# Tuning a nanobody against a bacterial HMA domain protein

The target is an HMA (heavy-metal-associated) domain-containing protein from Flavobacteriaceae, and the sequence used here may be just one domain of it.

Target sequence: MKIHKLVFAVLLATSTLISCKSETQNTNEVLVQKEPNPKKIALAISGMTCEIGCAKTIQSKLSKMAGITNAKVIFTDSLGLVEYDANQISAKEIETFVNGIAGGDLYTVKEVKEVLEETPGK

The binder is a 118-residue nanobody that starts as: QGQLVESGGGLVQPGGSLRLSCADAGDTFSNYIMAWYRQAPGKERELVARIALGDSTRYADFVKGRFTISRDNAKSTLYLQMNSLKPEDTAMYYCARRGLFGDEPDYWGQGTRVTVSA

Structure prediction before any mutation:
């Protein structure tokens, strides 16, 4: 990002680092953006009756959401695996989004499980 | 770390039934994909059935509706009901656990033998 400048006395919001919001005049700009808070969830998704096509559609839509860093939808397990930044999006928002695909008539998230430990392989 | 222990195998006539169980002391199956595999002598281990989050199930094609996988998460027990058994079902049967994000099982039982013979 370019031309953002820490200005001692000026609060012109010019960028995401803020600036020109006539916010308060004595506000210090935050030089460090919020750290990512990576989390993983698994979604049990019912309604994927069109095998590969359904899984790919859900996966594609999830992968385009802000805050999602990785999405994999596995037709044979009826499972959506989502890695996300919890500071940008919540598990509930992800669940609600999947439930609303195609106007809410096709898919239902039956269960959401937070993954507390990664599988190390074997 | 848990240990998967299978039971319920034995000798049975063709057309007969067996119910296999797999228990894990102190762990919960609800956080994992649980599966049954089998291995006949001289053959590679192959998937029989698996049960995933939300109790979604999948069976190998050779099952043809004869087997039913289920689990009781409160008892940390996995089941395989095997009906209409055929001599081709003779094998060592293994319980396996796979993490939800894992591509392969990370934990195996020692197996229980099933023999289908006249």
């Amino acid at each position: 990002m370019k031309i953002h400048k820490l200005v001692f006395a000026v609060l012109l919001a010019t960028s995401t680092l803020i600036s020109c919001k006539s916010e308060t005049q004595n506000t210090n700009e935050v030089l460090v953006q919020k750290e990512p808070n990576p989390k993983k969830i698994a979604l049990a998704i019912s309604g994927m009756t069109c095998e590969i096509g359904c899984a790919k559609t859900i996966q594609s839509k999830l992968s385009k959401m802000a805050g999602i860093t990785n999405a994999k939808v596995i037709f044979t397990d009826s499972l959506g695996l989502v890695e996300y930044d919890a500071n940008q999006i919540s598990a509930k928002e992800i669940e609600t989004f999947v439930n609303g695909i195609a106007g809410g008539d096709l898919y239902t998230v039956k269960e959401v499980k937070e993954v507390l430990e990664e599988t190390p392989g074997k | 770390q848990g240990q998967l222990v299978e039971s319920g195998g034995g000798l049975v006539q063709p057309g007969g039934s067996l119910r296999l169980s797999c228990a894990d002391a102190g762990d919960t199956f609800s956080n994992y994909i649980m599966a049954w595999y089998r291995q006949a002598p001289g053959k590679e281990r192959e998937l029989v059935a698996r049960i995933a989050l939300g109790d979604s199930t999948r069976y190998a094609d050779f099952v043809k509706g004869r087997f039913t996988i289920s689990r009781d998460n409160a008892k940390s027990t996995l089941y395989l009901q095997m009906n209409s058994l055929k001599p081709e079902d003779t094998a060592m049967y293994y319980c396996a656990r796979r993490g939800l994000f894992g591509d392969e099982p990370d934990y195996w039982g020692q197996g229980t033998r099933v023999t289908v013979s006249a």

The site lies mostly on the target's beta strands, where nonpolar A42, A44, L79 and L81 sit among charged residues such as K40, K72, E111 and K113. It extends to helical T76 and D77 and to a loop carrying V115 and E118.

Numbering runs sequentially along each chain, without an antibody scheme, and every mutation is in the binder. All structures and binding effects here are computed, not measured.

## 1. S30G, R50F and R98K

Do S30G, R50F and R98K make this nanobody a better binder?

Prediction: No, a worse one.

In the starting design, R50 in CDR2 and R98 in CDR3 both form salt bridges with target D77, and R50 also hydrogen-bonds to the backbone of target T76. S30 in CDR1 only grazes target K113. Phenylalanine cannot supply R50's polar interactions, which may matter, but the variant has no reliable modelled pose and the mutations cannot be judged separately.

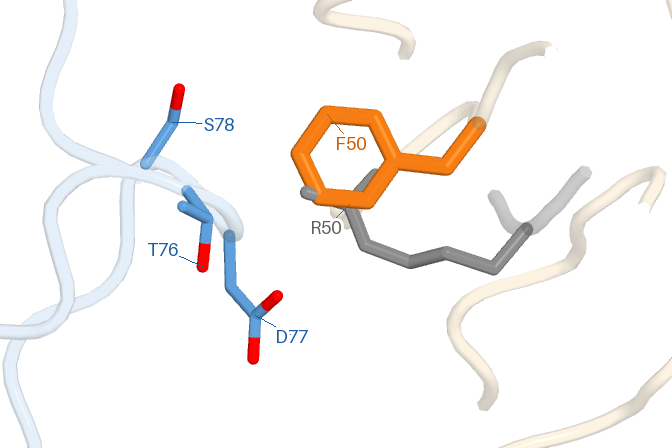
R50F beside target T76, D77 and S78, with the old side chain in gray, the new one in orange and target residues in blue. In every panel, a dashed line is a polar contact in that particular model; the text goes by what most predictions agree on, which may be fewer bonds.

## 2. F101M and E104Y

Will F101M and E104Y let the binder engage the target more strongly?

Prediction: No, less strongly.

Both positions are in CDR3. F101 rests against target K40, I41, L81 and V115, while E104 makes no lasting contact. The variant cannot be placed with confidence, but flexible methionine may cover this patch less well than a flat ring.

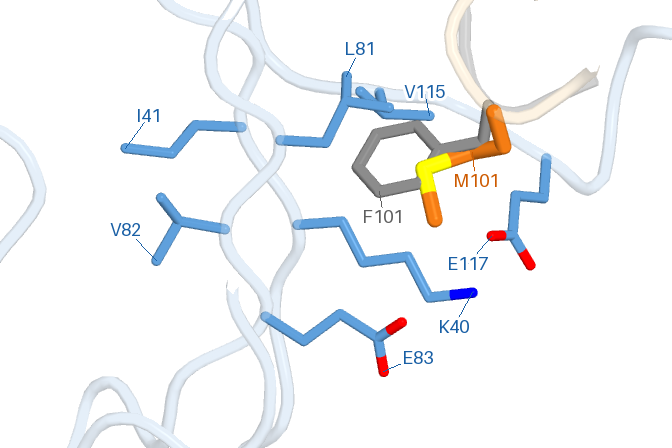
F101M with target K40, I41, L81 and V115.

## 3. L53N, G54Y and D106G

Is binding increased, decreased or unchanged by L53N, G54Y and D106G?

Prediction: Greatly decreased.

L53 in CDR2 lies across target A42, L43, A44, L79, E111 and K113. Neighboring G54 brushes target A44 and E111, and D106 in CDR3 has no steady partner. No dependable pose emerges. Polar asparagine probably suits the leucine's largely nonpolar seat poorly, and tyrosine may crowd the space beside it.

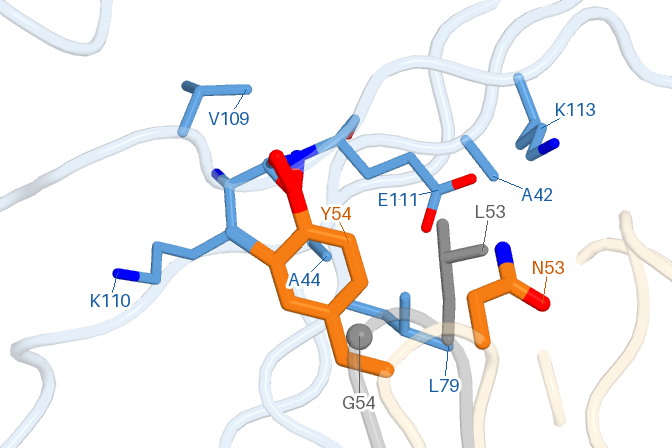
L53N and G54Y with target A42, A44, L79, E111 and K113.

## 4. L53N and P105T

Should the variant with L53N and P105T be considered a downgrade from the running best?

Prediction: Yes, a steep downgrade.

P105 in CDR3 has no steady target contact, and again the variant's placement is uncertain. Both variants carrying L53N fare badly, which points to the lost leucine, although neither tests it alone. The starting design remains the running best.

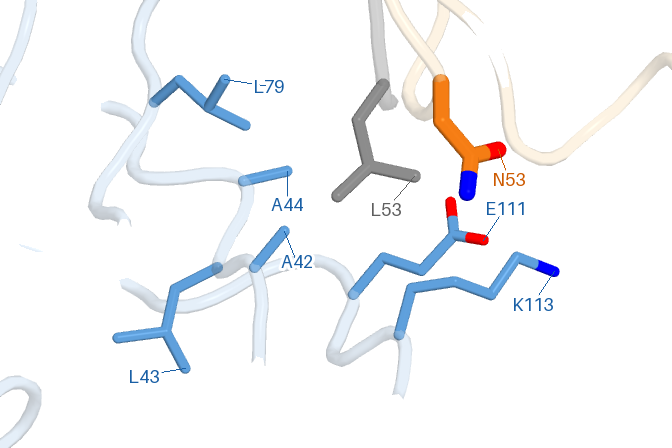
L53N, laid onto the earlier design's pose, with target A42, L43, A44 and L79.

## 5. S56L and F101Y

Do S56L and F101Y make for a better binder?

Prediction: Yes, they do.

S56 in CDR2 hydrogen-bonds to target S78. Leucine trades that bond for broader packing against target A44, I45, S46, S78 and K110. Y101 keeps a ring against target L81 and V115, though its packing with K40 and I41 drops away here. Elsewhere, binder R58 gains target F75, while binder L53 loses target A42, A44 and L79.

The surface that L56 buries is a plausible benefit, but either mutation could be responsible. Both carry forward into the new running best.

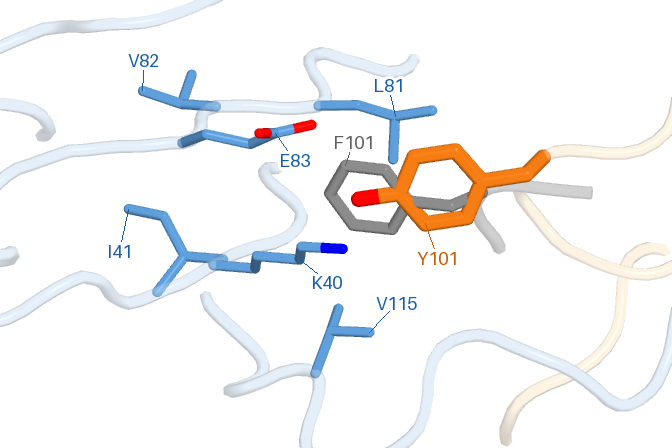
F101Y with target K40, I41, L81, V82 and V115.

## 6. L56V and Y101S

Will L56V and Y101S give the binder a stronger hold?

Prediction: No, a much weaker one.

Valine has less reach than the leucine lying against target A44, S46 and K110, and serine removes the ring that covers target L81 and V115. Lost packing in both places is a reasonable guess, with no trustworthy pose to confirm it.

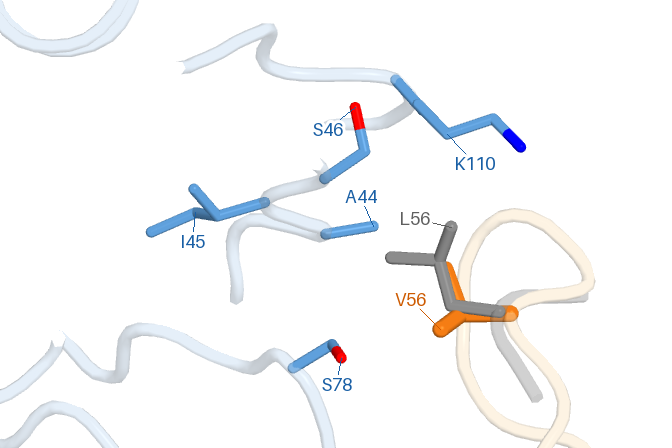
L56V with target A44, I45, S46, S78 and K110.

## 7. R50S, R58Q and L100M

Do R50S, R58Q and L100M leave binding increased, decreased or unchanged?

Prediction: Sharply decreased.

In the running best, R50 pairs with target D77. R58, also in CDR2, leans on target F75 and T76 and hydrogen-bonds to their backbone, while L100 in CDR3 skims target A42, L79 and L81. The variant's contacts are unresolved, but shortening both arginines may loosen the hold around target T76 and D77.

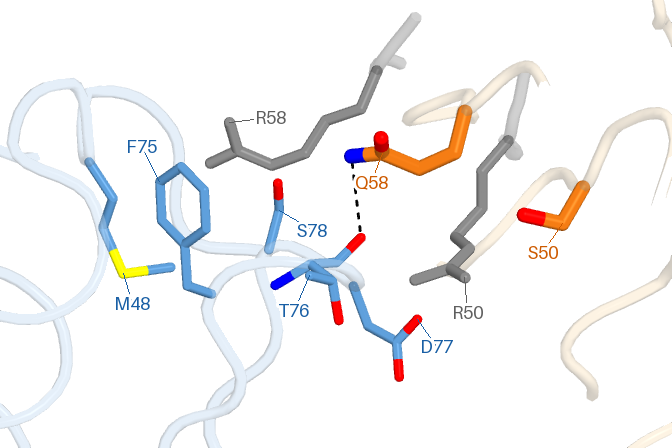
R58Q and R50S with target F75, T76 and D77.

## 8. G54S and L56I

Is the variant with G54S and L56I a downgrade from the running best?

Prediction: Yes, a downgrade.

S54 keeps glycine's backbone hydrogen bond to target E111 and adds a side-chain bond. Binder L53 regains target L79, and binder D103 forms a salt bridge with target K72. However, I56 retains only target A44 and S78, losing I45, S46 and K110. Isoleucine branches closer to the backbone than leucine, and that change of shape may outweigh the gains.

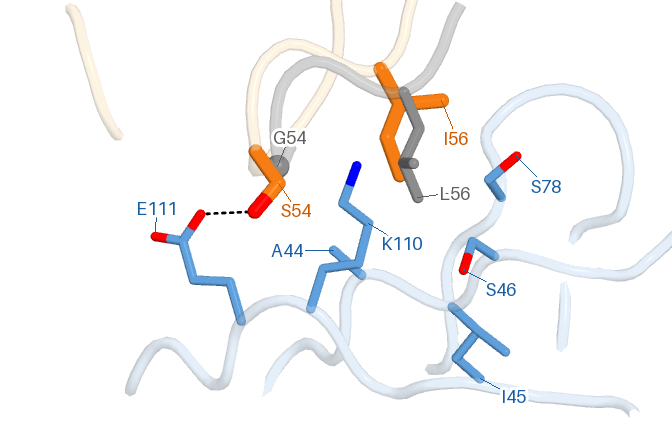
L56I and G54S with target A44, S46, S78, K110 and E111.

## 9. Y32P and Y101N

Do Y32P and Y101N improve the binder?

Prediction: No, they make it worse.

Where Y101 presses against target L81 and V115, asparagine only grazes K40 and L81. Binder L53 picks up target A42, A44 and E111, apparently without making up for the missing ring. Position 32 in CDR1 has no steady contact before or after, though proline could alter that loop.

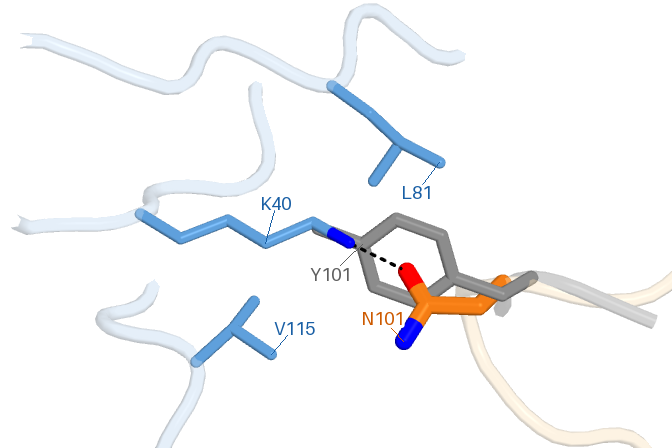
Y101N with target K40, L81 and V115.

## 10. G54E and L56D

Will G54E and L56D let the binder engage more strongly?

Prediction: No, less strongly.

In place of glycine's backbone bond, E54 lies against target K110 and E111, bringing its negative charge close to that of E111. D56 hydrogen-bonds to target S78 but gives up leucine's packing. Binder L53 and L100 gain nonpolar contacts, while R58 loses target F75. Charge repulsion and the missing leucine are both likely costs.

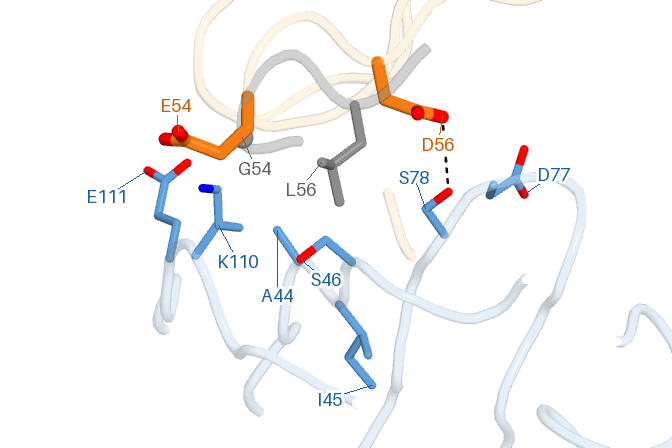
L56D and G54E with target A44, S78, K110 and E111.

## 11. G54A and R58H

Is binding increased, decreased or unchanged with G54A and R58H?

Prediction: Increased.

A54 preserves the backbone hydrogen bond to target E111. H58 stays against target F75 and T76 without arginine's hydrogen bonds, and binder L53 regains target L79. The contacts do not clearly explain the gain, though alanine may steady CDR2 by limiting its flexibility. Both mutations join the running best.

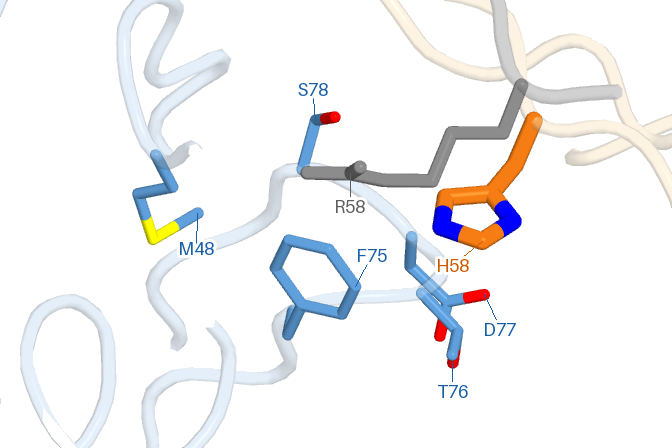
R58H with target M48, F75 and T76.

## 12. I33N and H58R

Should I33N with H58R count as a downgrade?

Prediction: Yes, a large one.

I33 in CDR1 sits against target D77, and H58 against target F75 and T76. The variant yields no convincing pose. Because arginine at 58 is compatible with earlier running bests, suspicion falls more on losing the isoleucine, though that change is not isolated.

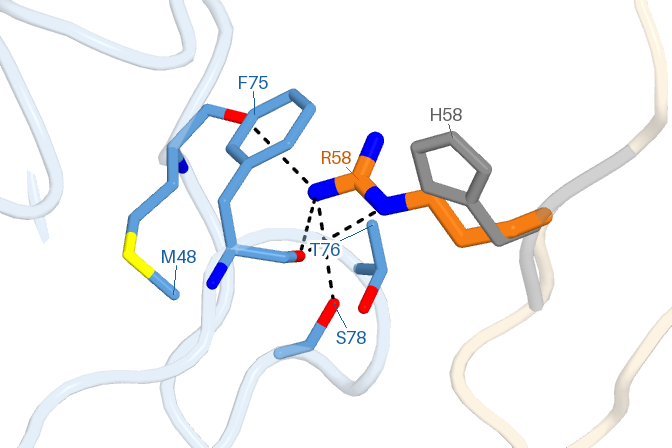
H58R with target M48, F75, T76 and S78.

## 13. G99Y and G102S

Do G99Y and G102S make this a better binder?

Prediction: No, it is about the same.

Neither CDR3 glycine has a steady target contact. Y99 reaches target E118 and P120, S102 finds no partner, and binder H58 loses target F75. A new contact need not bring a net gain, and the running best stays as it is.

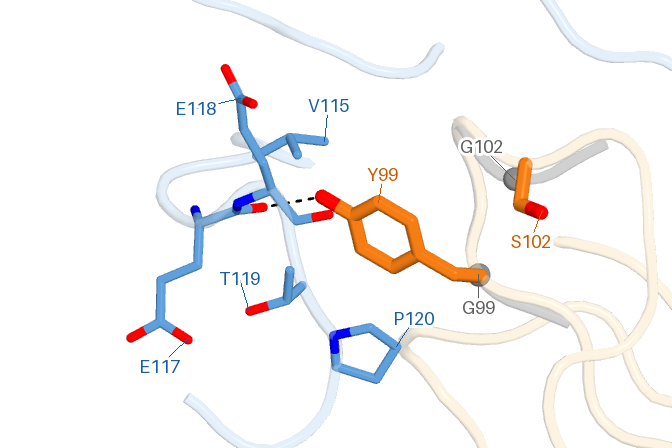
G99Y and G102S with target V115, E118 and P120.

## 14. S30D, I33A and Y101E

Will S30D, I33A and Y101E make the binder engage more strongly?

Prediction: No, far less strongly.

In the running best, Y101 nestles against target K40, L81 and V115 and hydrogen-bonds to the backbone of I41 and V82. Glutamate offers neither the ring nor its hydroxyl donor. Alanine trims the I33 side chain that meets target D77, while S30 only brushes target K113. Without a reliable pose, the changes at 33 and 101 are the likelier causes.

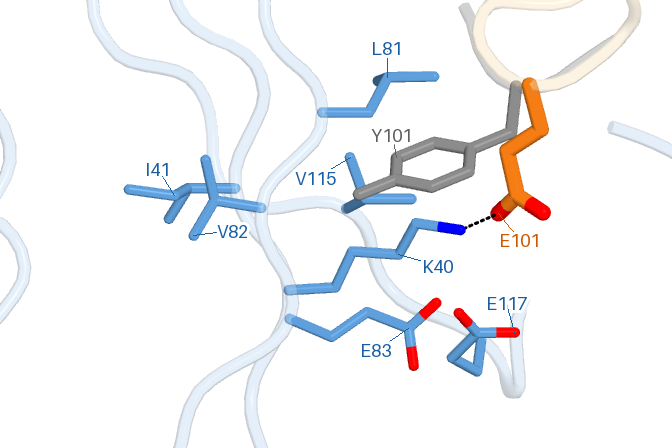
Y101E with target K40, I41, L81, V82 and V115.

## 15. S30D, R50N and G99Y

Do S30D, R50N and G99Y increase binding, decrease it or leave it unchanged?

Prediction: They increase it.

N50 replaces arginine's salt bridge to target D77 with a hydrogen bond and gives up the bonds to target T76, so a positive charge seems unnecessary here. Y99 adds packing against target V115 and E118, while D30, like serine, only skims target K113. Binder L53 gains target A44, and binder N31 loses its packing against K113.

No mutation can take the credit alone, and all three enter the running best.

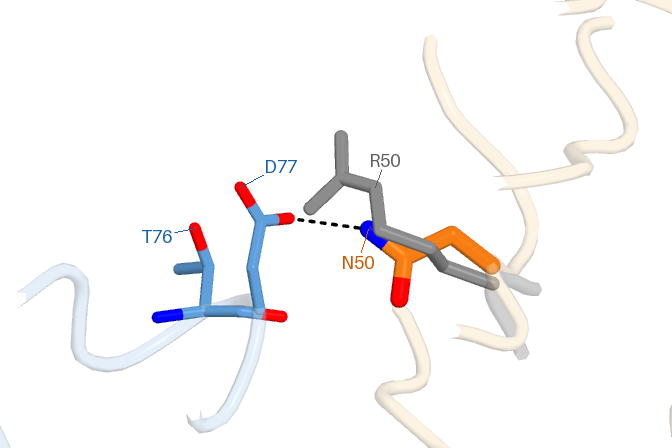
R50N with target T76 and D77.

## 16. N31D, N50R and A54G

Is the variant with N31D, N50R and A54G a step down from the running best?

Prediction: Yes, a step down.

D31 in CDR1 turns a hydrogen bond with target K113 into a salt bridge. R50 does the same at target D77 and also bonds to the T76 backbone. G54 keeps the backbone bond to target E111, while binder Y99 loses target E118.

The contacts alone do not explain the drop. Salt bridges may fail to repay the cost of stripping water from their charges, and glycine may loosen the loop.

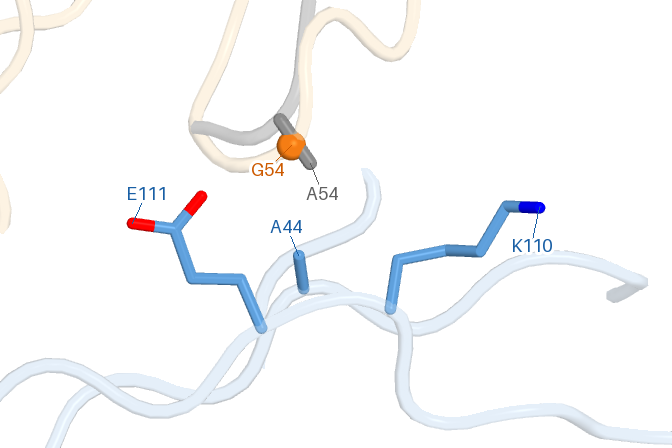
A54G with target A44, K110 and E111.

## What this target wants

The overall best is variant 15, which carries S30D, R50N, G54A, S56L, R58H, G99Y and F101Y. It is predicted to bind far better than the start, with moderate confidence in the modelled interface.

Final sequence: QGQLVESGGGLVQPGGSLRLSCADAGDTFDNYIMAWYRQAPGKERELVANIALADLTHYADFVKGRFTISRDNAKSTLYLQMNSLKPEDTAMYYCARRYLYGDEPDYWGQGTRVTVSA

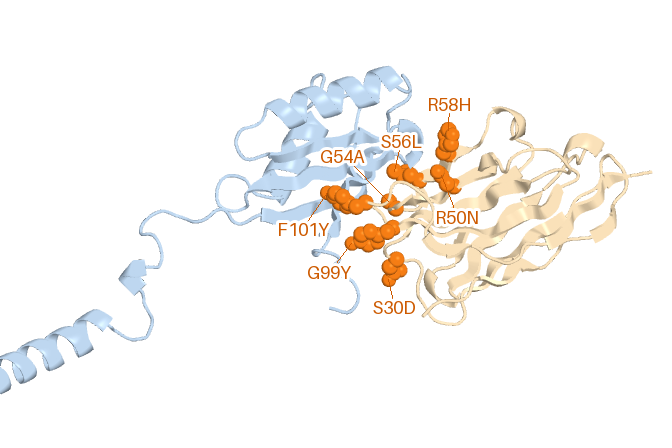
The final complex, with the target in pale blue, the binder in pale orange and side chains that differ from the start as orange spheres.

Mutations always come in groups here, so preferences at single positions are inferences. On the target's strands, the predictions favor leucine at binder positions 53 and 56, with a small alanine at 54. At 101 they favor an aromatic ring, with tyrosine covering target L81 and V115 and hydrogen-bonding to the nearby backbone.

Around target D77, the favored arrangement combines nonpolar I33, hydrogen-bonding N50 and positively charged R98, with H58 against target T76. Binder N31, Y99, L100 and D103 complete the interface at target K113, V115, L79 and K72, respectively.

The predictions argue against polar asparagine at 53, shorter or beta-branched residues at 56, bulk or negative charge at 54, shrinking I33 or making it polar, and removing the ring at 101. Overall, they favor preserving well-fitted packing over adding salt bridges.